# Reading an antibody interface with a YolD-like protein

The starting design was an antibody Fv set against a YolD-like family protein from the Terrabacteria group, or possibly one domain of it.

Target sequence: MSRGMKKFLPFASLKEQALFLAEMQQQKKRVEKPTLSEDQCAEINRVLSEYTGETVLIYYYNRGFIKTHQAKIKKIDTLYKRLVFTDLTVSFTNLLHIEII

Starting Fv: VH: DVQLQESGPSLVKPSQTLSLTCSVTGDSISNKRWSWIRKFPGNRLEYMGYVLFEGITSYNPSLKSRISITRDTSKNQYYLDLNSVTTEDTATYYCANNRYGYWGQGTLVTVSA VL: DIVLTQSPATLSVTPGNSVSLSCRASQSVENVLHWYQQKSHESPRLLIKAWDKIMSGIPSRFSGSGSGTDFTLSINSVETEDFGMYFCQQSNGDSFTFGGGTKLEIK

Predicted structure:
Amino acid sequence: MSRGMKKFLPFASLKEQALFLAEMQQQKKRVEKPTLSEDQCAEINRVLSEYTGETVLIYYYNRGFIKTHQAKIKKIDTLYKRLVFTDLTVSFTNLLHIEII
Amino acid sequence: DVQLQESGPSLVKPSQTLSLTCSVTGDSISNKRWSWIRKFPGNRLEYMGYVLFEGITSYNPSLKSRISITRDTSKNQYYLDLNSVTTEDTATYYCANNRYGYWGQGTLVTVSA
Amino acid sequence: DIVLTQSPATLSVTPGNSVSLSCRASQSVENVLHWYQQKSHESPRLLIKAWDKIMSGIPSRFSGSGSGTDFTLSINSVETEDFGMYFCQQSNGDSFTFGGGTKLEIK
């Protein structure tokens, strides 16, 4: 059994190798967390203070990436300083932008 | 009152870069998304992209390799650069903030040899 | 990508009559669909936000309706100032899509 050569490279087929390489190409370069201006912070506070149940678009920082989410806010949690959605929770410190759609 | 005004050349040669400026008065550009939208002959509108702040942009996939949208908050201006233009890029170009319904008057840019 | 299909492409109407303009989305846009008017030599004007919220200053003869993928802009008793192009527009986090437009013209 030629197991010694194959125990370090368990690729079963060229198809699996191609899928692995394609997944690696999808990774983007990480960025530093943006610093918000006073105007940007004030706009976020204004939108949250005036919120009445509309669909919002948010931009948030997550582990080196800037991501978006579009949904209605389930809870604006001022005690724990976070936005709660059905399938996502975002800390205020990671919230970069919010607007009502 | 918030006002947007496009400025730049009205004629650009094929293969060159189209560069436009949007000057914004009555509001700071630093806290909102600012967009470029164009209208082709025949009245079709195309959303080109936006800038939120430095490093946060989104572009129409059909333009992704040719488009850059940037801003200068000290001048309260934002910019469109569209590389490698062809006659198919002839359109009226608008700067806009869709959420608030703010639009510039539009500037016709013709791409012709 | 969400495709918005507007029909009819052109709608001829006598002032005083009512019309309905259709916008169909290739997939659900929920209530994030907007209607714009563009008259000759003017910039687009937002008429209706979020499918049924009429903007301040827009005449009450305009109204929006629909759900899911099928949306309608209605103009009750069209006036001469209403002629021009009408566009629907949907938005998502990274892109915005316009419909092809409906031209409203005098019959």

No binding was measured; all structures and outcomes came from computation. Binder residues are labelled HC (heavy chain) or LC (light chain) and numbered sequentially along each chain. Unlabelled residues belong to the target.

CDR-H1 lay against the target's helical Asp39, Gln40 and Glu43, while HC Arg33 formed a salt bridge with Glu99 on a strand. CDR-H2 covered Leu36, Tyr59, Ile66, Leu96 and His97. CDR-H3 met Glu99 and Ile100, and the light chain reached Gln70 and Ile101. Each variant was compared with its parent, the best design up to that point.

## 1. HC Arg99 to Ser

HC Arg99, in CDR-H3, packed against target Glu99 and hydrogen-bonded to the Ile100 backbone. The mutation to Ser was classified as affinity-enhancing in the prediction and was carried forward. The serine hydrogen-bonded to Glu99, while framework LC Lys49 took up the Ile100 backbone. A small polar side chain may have made room for that lysine.

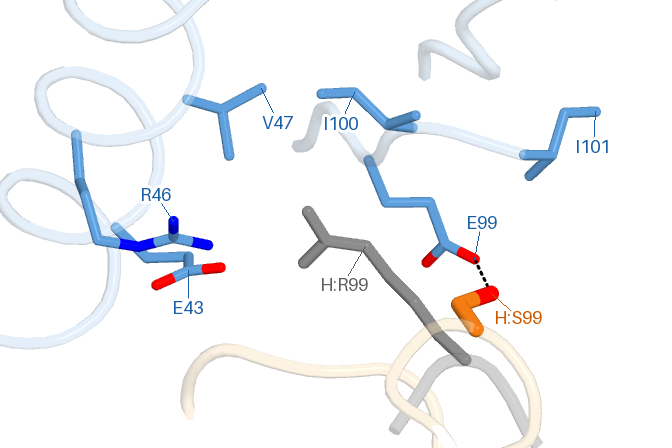
HC Arg99 to Ser near target Glu99 and Ile100, with the old side chain gray, the new one orange and target residues blue. These views use one predicted model apiece and draw its polar contacts as dashes; the text goes by what most predictions agree on, which may be fewer bonds.

## 2. HC Asn31 to Gly

HC Asn31, in CDR-H1, rested on Gln40 and Glu43. Modelling flagged Gly for a possible affinity gain, and this variant became the parent. The glycine backbone hydrogen-bonded to His97, HC Lys32 settled on Glu43 and HC Tyr100 on Arg46, although HC Arg33 left Tyr59. Removing the side chain probably let the loop approach the target's strand.

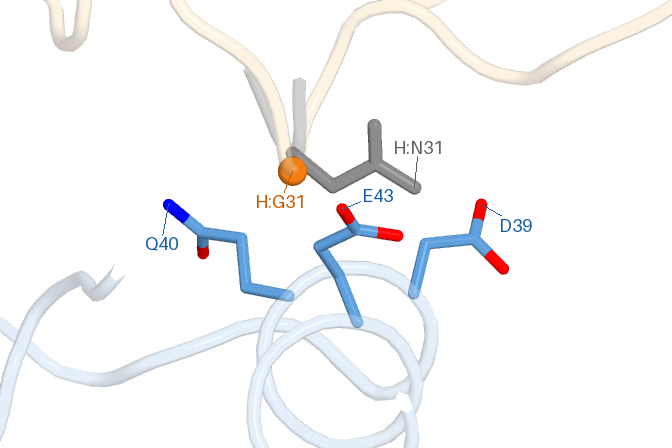
HC Asn31 to Gly beside target Asp39, Gln40 and Glu43.

## 3. HC Glu54 to Phe

HC Glu54, in CDR-H2, had no steady contact. The Phe variant was expected to bind more weakly than the parent and was dropped. Its ring reached Leu21 and Pro34, and neighbouring HC Phe53 gained contacts with Tyr59 and His97, but HC Ser30 lost its backbone hydrogen bond to Gln40. The adjacent rings may have competed for space.

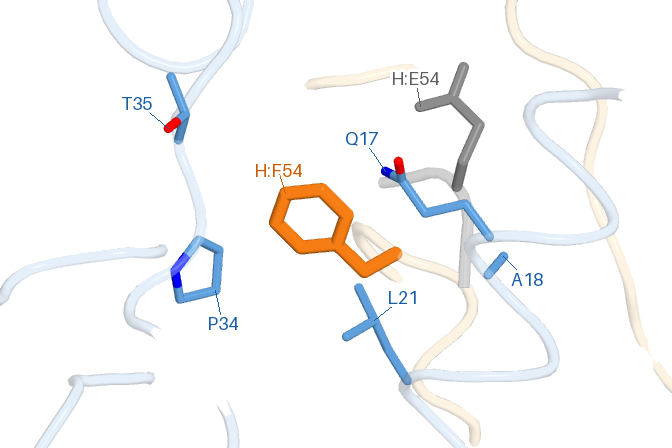
HC Glu54 to Phe near target Leu21 and Pro34.

## 4. HC Tyr100 to Arg

HC Tyr100, in CDR-H3, hydrogen-bonded to Glu43 and Arg46 and packed on the latter. Modelling Arg here suggested poorer binding, so the tyrosine stayed. The new positive charge sat near target Arg46 with no salt bridge to offset it, a likely cost. Hydrogen bonds from HC Ser30 to Gln40 and HC Ser99 to Glu99 also disappeared.

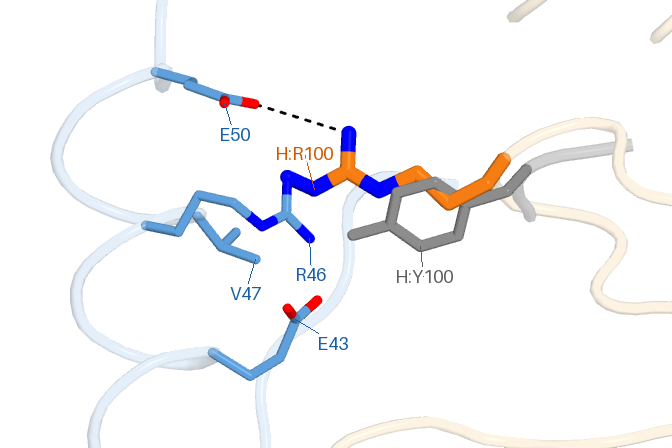
HC Tyr100 to Arg beside target Glu43 and Arg46.

## 5. HC Phe53 to Pro

HC Phe53, in CDR-H2, lay against Leu96. The Pro mutant was predicted to be strongly affinity-reducing and was discarded. It could not be placed reliably on the target, leaving no contacts to interpret. Proline restricts the backbone and lacks an amide hydrogen, so it may have distorted the loop.

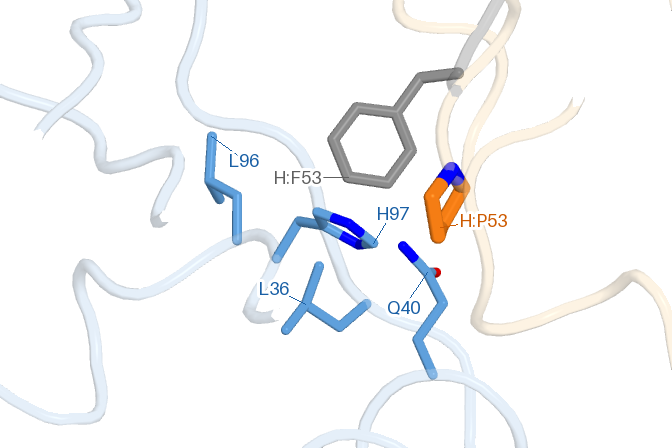
HC Phe53 to Pro near target Leu36, Gln40 and Leu96.

## 6. HC Ser30 to Thr with LC Asn92 to Phe

HC Ser30, in CDR-H1, hydrogen-bonded to Ser37 and, through its backbone, to Gln40. LC Asn92, in CDR-L3, hydrogen-bonded to Gln70. The paired Thr and Phe mutations were flagged for a possible large affinity loss and set aside. The threonine packed on Asp39 and Gln40 without those hydrogen bonds, while the phenylalanine's backbone bonded to Gln70. These modest changes did not explain so large a drop, and neither mutation could be blamed alone.

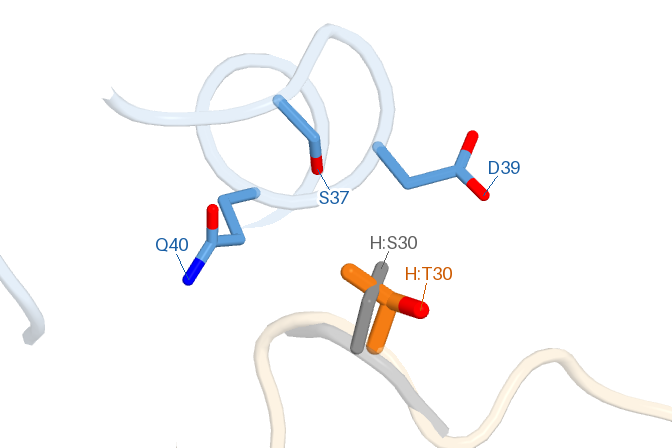
HC Ser30 to Thr beside target Ser37, Asp39 and Gln40.

## 7. HC Phe53 to Asp with HC Glu54 to Phe

In the parent's CDR-H2, HC Phe53 touched Leu96 and HC Glu54 held no steady contact. The variant with Asp and Phe at these positions was expected to bind more strongly and became the parent. HC Asp53 hydrogen-bonded to Gln40, and HC Phe54 packed among Leu21, Pro34, Leu36, Gln40 and Leu96. HC Arg33 gained Leu57, while HC Ser28 lost its packing on Asp39 and HC Ser30 its bond to Gln40.

HC Phe54 alone had fared worse in variant 3, so the smaller neighbour probably opened this largely hydrophobic patch to it. The aspartate was never tested alone.

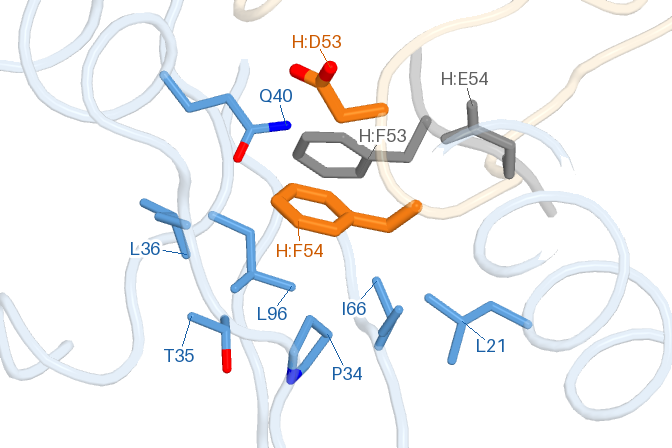
HC Phe53 to Asp and HC Glu54 to Phe near target Pro34, Leu36, Gln40 and Leu96, with the old binder laid onto the new pose.

## 8. HC Tyr100 to Arg

In this parent, HC Tyr100 made no steady contact. Modelling Arg suggested essentially unchanged binding, and the parent was kept. Unlike in variant 4, the arginine formed a salt bridge with Glu43, though it remained close to Arg46. LC Lys49 also packed on Ile100. Attraction and repulsion may have roughly cancelled.

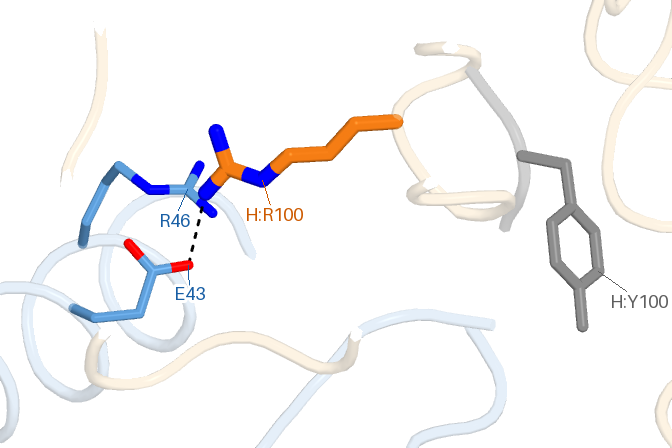
HC Tyr100 to Arg near target Glu43 and Arg46, with the old binder laid onto the new pose.

## 9. LC Asn92 to Phe

LC Asn92 still hydrogen-bonded to Gln70. Its mutation to Phe, now alone, was classified as affinity-neutral in the prediction and was not retained. The backbone supplied a bond to Gln70, which may explain why the side chain mattered little. HC Ser99 also gained packing on Glu99.

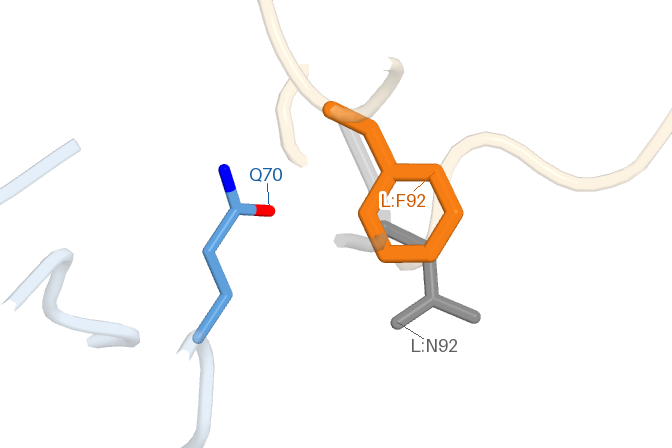
LC Asn92 to Phe beside target Gln70.

## 10. LC Phe96 to Tyr

LC Phe96, in CDR-L3, had no steady target contact. Modelling flagged Tyr for a possible affinity gain, and it was carried forward. The tyrosine only grazed Leu57 and Gln70. HC Ser99 gained packing on Glu99, while HC Phe54 left Leu21 and LC Asn92 lost its bond to Gln70. The contacts offered no clear explanation.

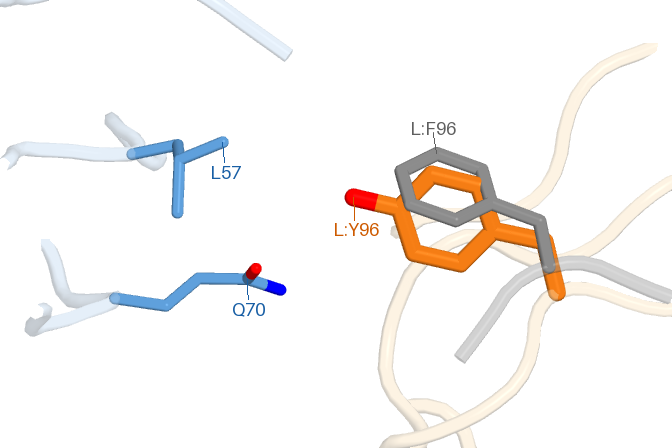
LC Phe96 to Tyr near target Leu57 and Gln70.

## 11. HC Arg33 to Gln

HC Arg33, in CDR-H1, packed on Leu57 and Glu99 and formed a salt bridge with the latter. The Gln variant was expected to bind far more weakly and was dropped. Glutamine still touched and hydrogen-bonded to Glu99, but lost both the charge pairing and Leu57. Arginine's charge and reach therefore seemed important.

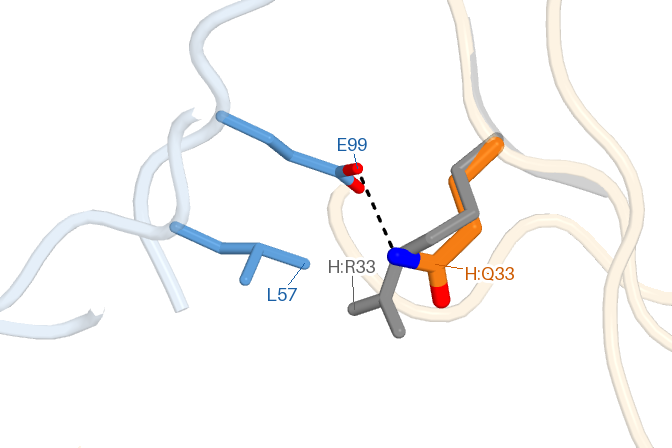
HC Arg33 to Gln near target Leu57 and Glu99, with the old binder laid onto the new pose.

## 12. HC Tyr100 to Arg

HC Tyr100 was again hydrogen-bonded to Glu43 and Arg46, and rested on Arg46. Modelling Arg in this parent suggested about the same binding, so tyrosine remained. The arginine paired with Glu43 beside the like charge of Arg46, apparently an even trade for the tyrosine's contacts.

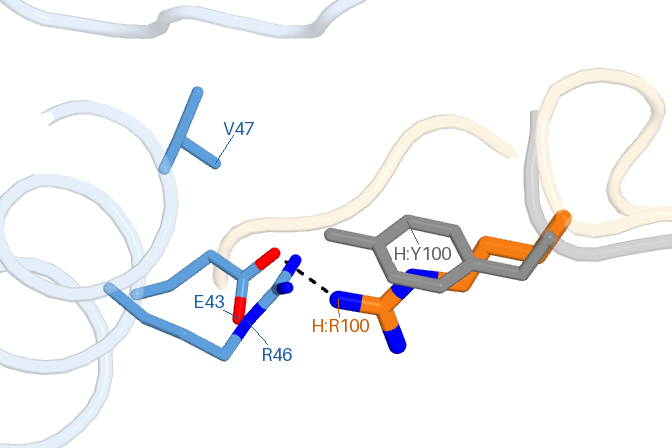
HC Tyr100 to Arg beside target Glu43, Arg46 and Val47.

## 13. LC Asn31 to Asp with LC Val32 to Leu

In CDR-L1, LC Asn31 had no steady contact, and LC Val32 lay against Thr55 and Ile101. Together, the Asp and Leu mutations were predicted to be affinity-neutral and were not kept. The aspartate formed a salt bridge with Lys72, and the leucine kept the valine's partners. An exposed ion pair may add little, since water already solvates both charges.

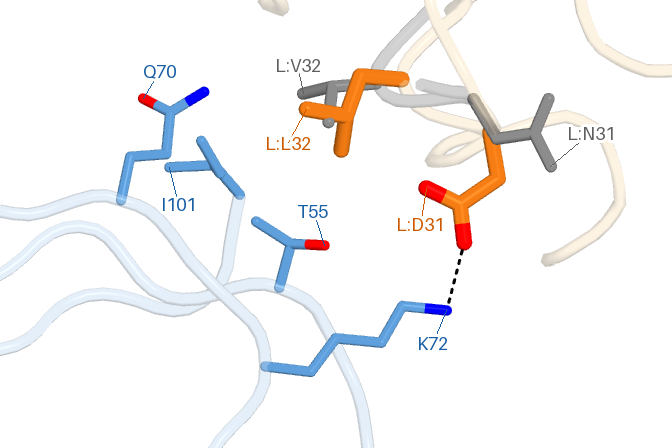
LC Asn31 to Asp and LC Val32 to Leu near target Thr55, Lys72 and Ile101.

## 14. LC Ala50 to Tyr

LC Ala50, in CDR-L2, only brushed Ile101. Tyr was flagged for a possible affinity loss, and the parent stood. The ring packed on target Glu54 and hydrogen-bonded to Thr55. These added contacts did not account for the result, though the bulk may have been awkward to accommodate.

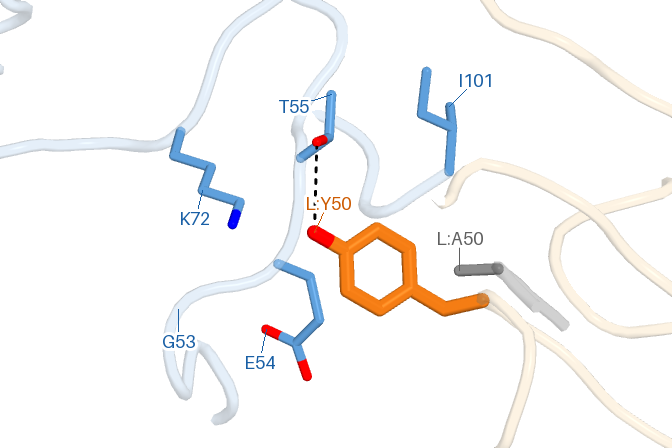
LC Ala50 to Tyr near target Glu54, Thr55 and Ile101.

## 15. HC Tyr50 to Leu

HC Tyr50, in CDR-H2, both packed against and hydrogen-bonded to target Tyr59. The Leu variant was expected to bind more weakly and was discarded. Leucine made no steady contact. HC Arg33 shifted from Leu57 to Tyr59 and His97, and the LC Gly93 backbone bonded to Gln70, but these changes apparently could not replace the ring and hydroxyl.

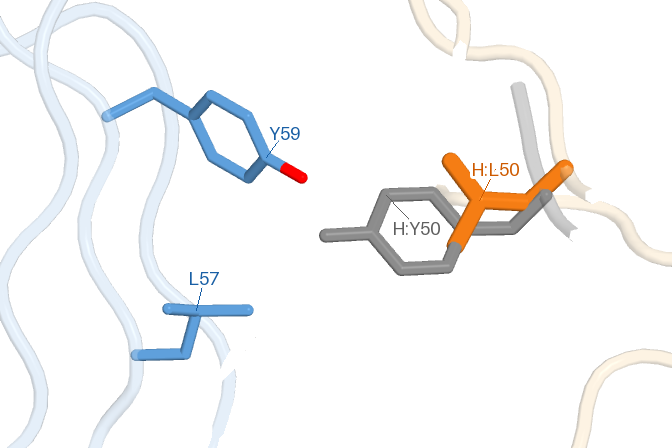
HC Tyr50 to Leu beside target Leu57 and Tyr59.

## 16. HC Ser30 to Thr with HC Tyr100 to Arg

HC Ser30 now only skimmed Asp39 and Gln40, while HC Tyr100 held Glu43 and Arg46. Modelling Thr and Arg together suggested unchanged binding, and neither was adopted. The threonine packed on Gln40, and the arginine again bridged to Glu43 near Arg46. Threonine was perhaps tolerated because this serine, unlike that in variant 6, had no hydrogen bonds to the target to lose.

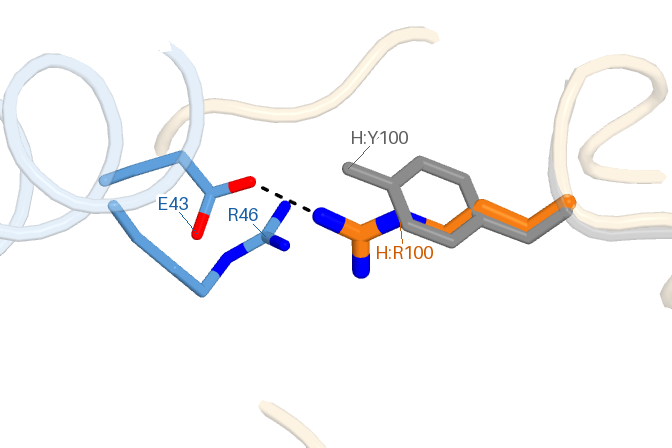
HC Tyr100 to Arg near target Glu43 and Arg46, with the old binder laid onto the new pose.

## What the predictions favored

The best design was variant 10, carrying HC Asn31 to Gly, HC Phe53 to Asp, HC Glu54 to Phe, HC Arg99 to Ser and LC Phe96 to Tyr. It was predicted to bind far better than the start, with a confidently modelled interface.

Final Fv: VH: DVQLQESGPSLVKPSQTLSLTCSVTGDSISGKRWSWIRKFPGNRLEYMGYVLDFGITSYNPSLKSRISITRDTSKNQYYLDLNSVTTEDTATYYCANNSYGYWGQGTLVTVSA VL: DIVLTQSPATLSVTPGNSVSLSCRASQSVENVLHWYQQKSHESPRLLIKAWDKIMSGIPSRFSGSGSGTDFTLSINSVETEDFGMYFCQQSNGDSYTFGGGTKLEIK

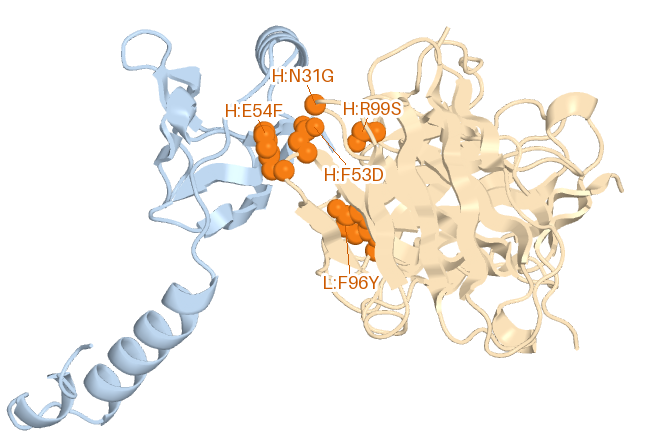
The whole final complex, with the target pale blue, the binder pale orange and side chains that differ from the start as orange spheres.

Along the target's strands, the predictions favored a long positive side chain at HC Arg33 and a small polar one at HC Ser99, both facing Glu99. Tyr59 suited the ring and hydroxyl of HC Tyr50, flanked by hydrophobic HC Leu52 and HC Ile56. HC Gly31 offered its backbone to His97. The patch of Pro34, Leu36 and Leu96 took the aromatic HC Phe54 best when small, polar HC Asp53 sat beside it, bonding to Gln40.

At the mixed charges of Glu43 and Arg46, HC Tyr100 was never bettered by arginine. On the light chain, LC Val32 and LC Lys49 covered the target's C-terminus, and LC Tyr96 was preferred to phenylalanine for unclear reasons.

The predictions argued against proline at HC 53, adjacent phenylalanines at HC 53 and 54, tyrosine at LC 50, and pairing HC Thr30 with LC Phe92 in the parent where that was tried. They also warned against giving up the charge of HC Arg33 or the ring and hydroxyl of HC Tyr50.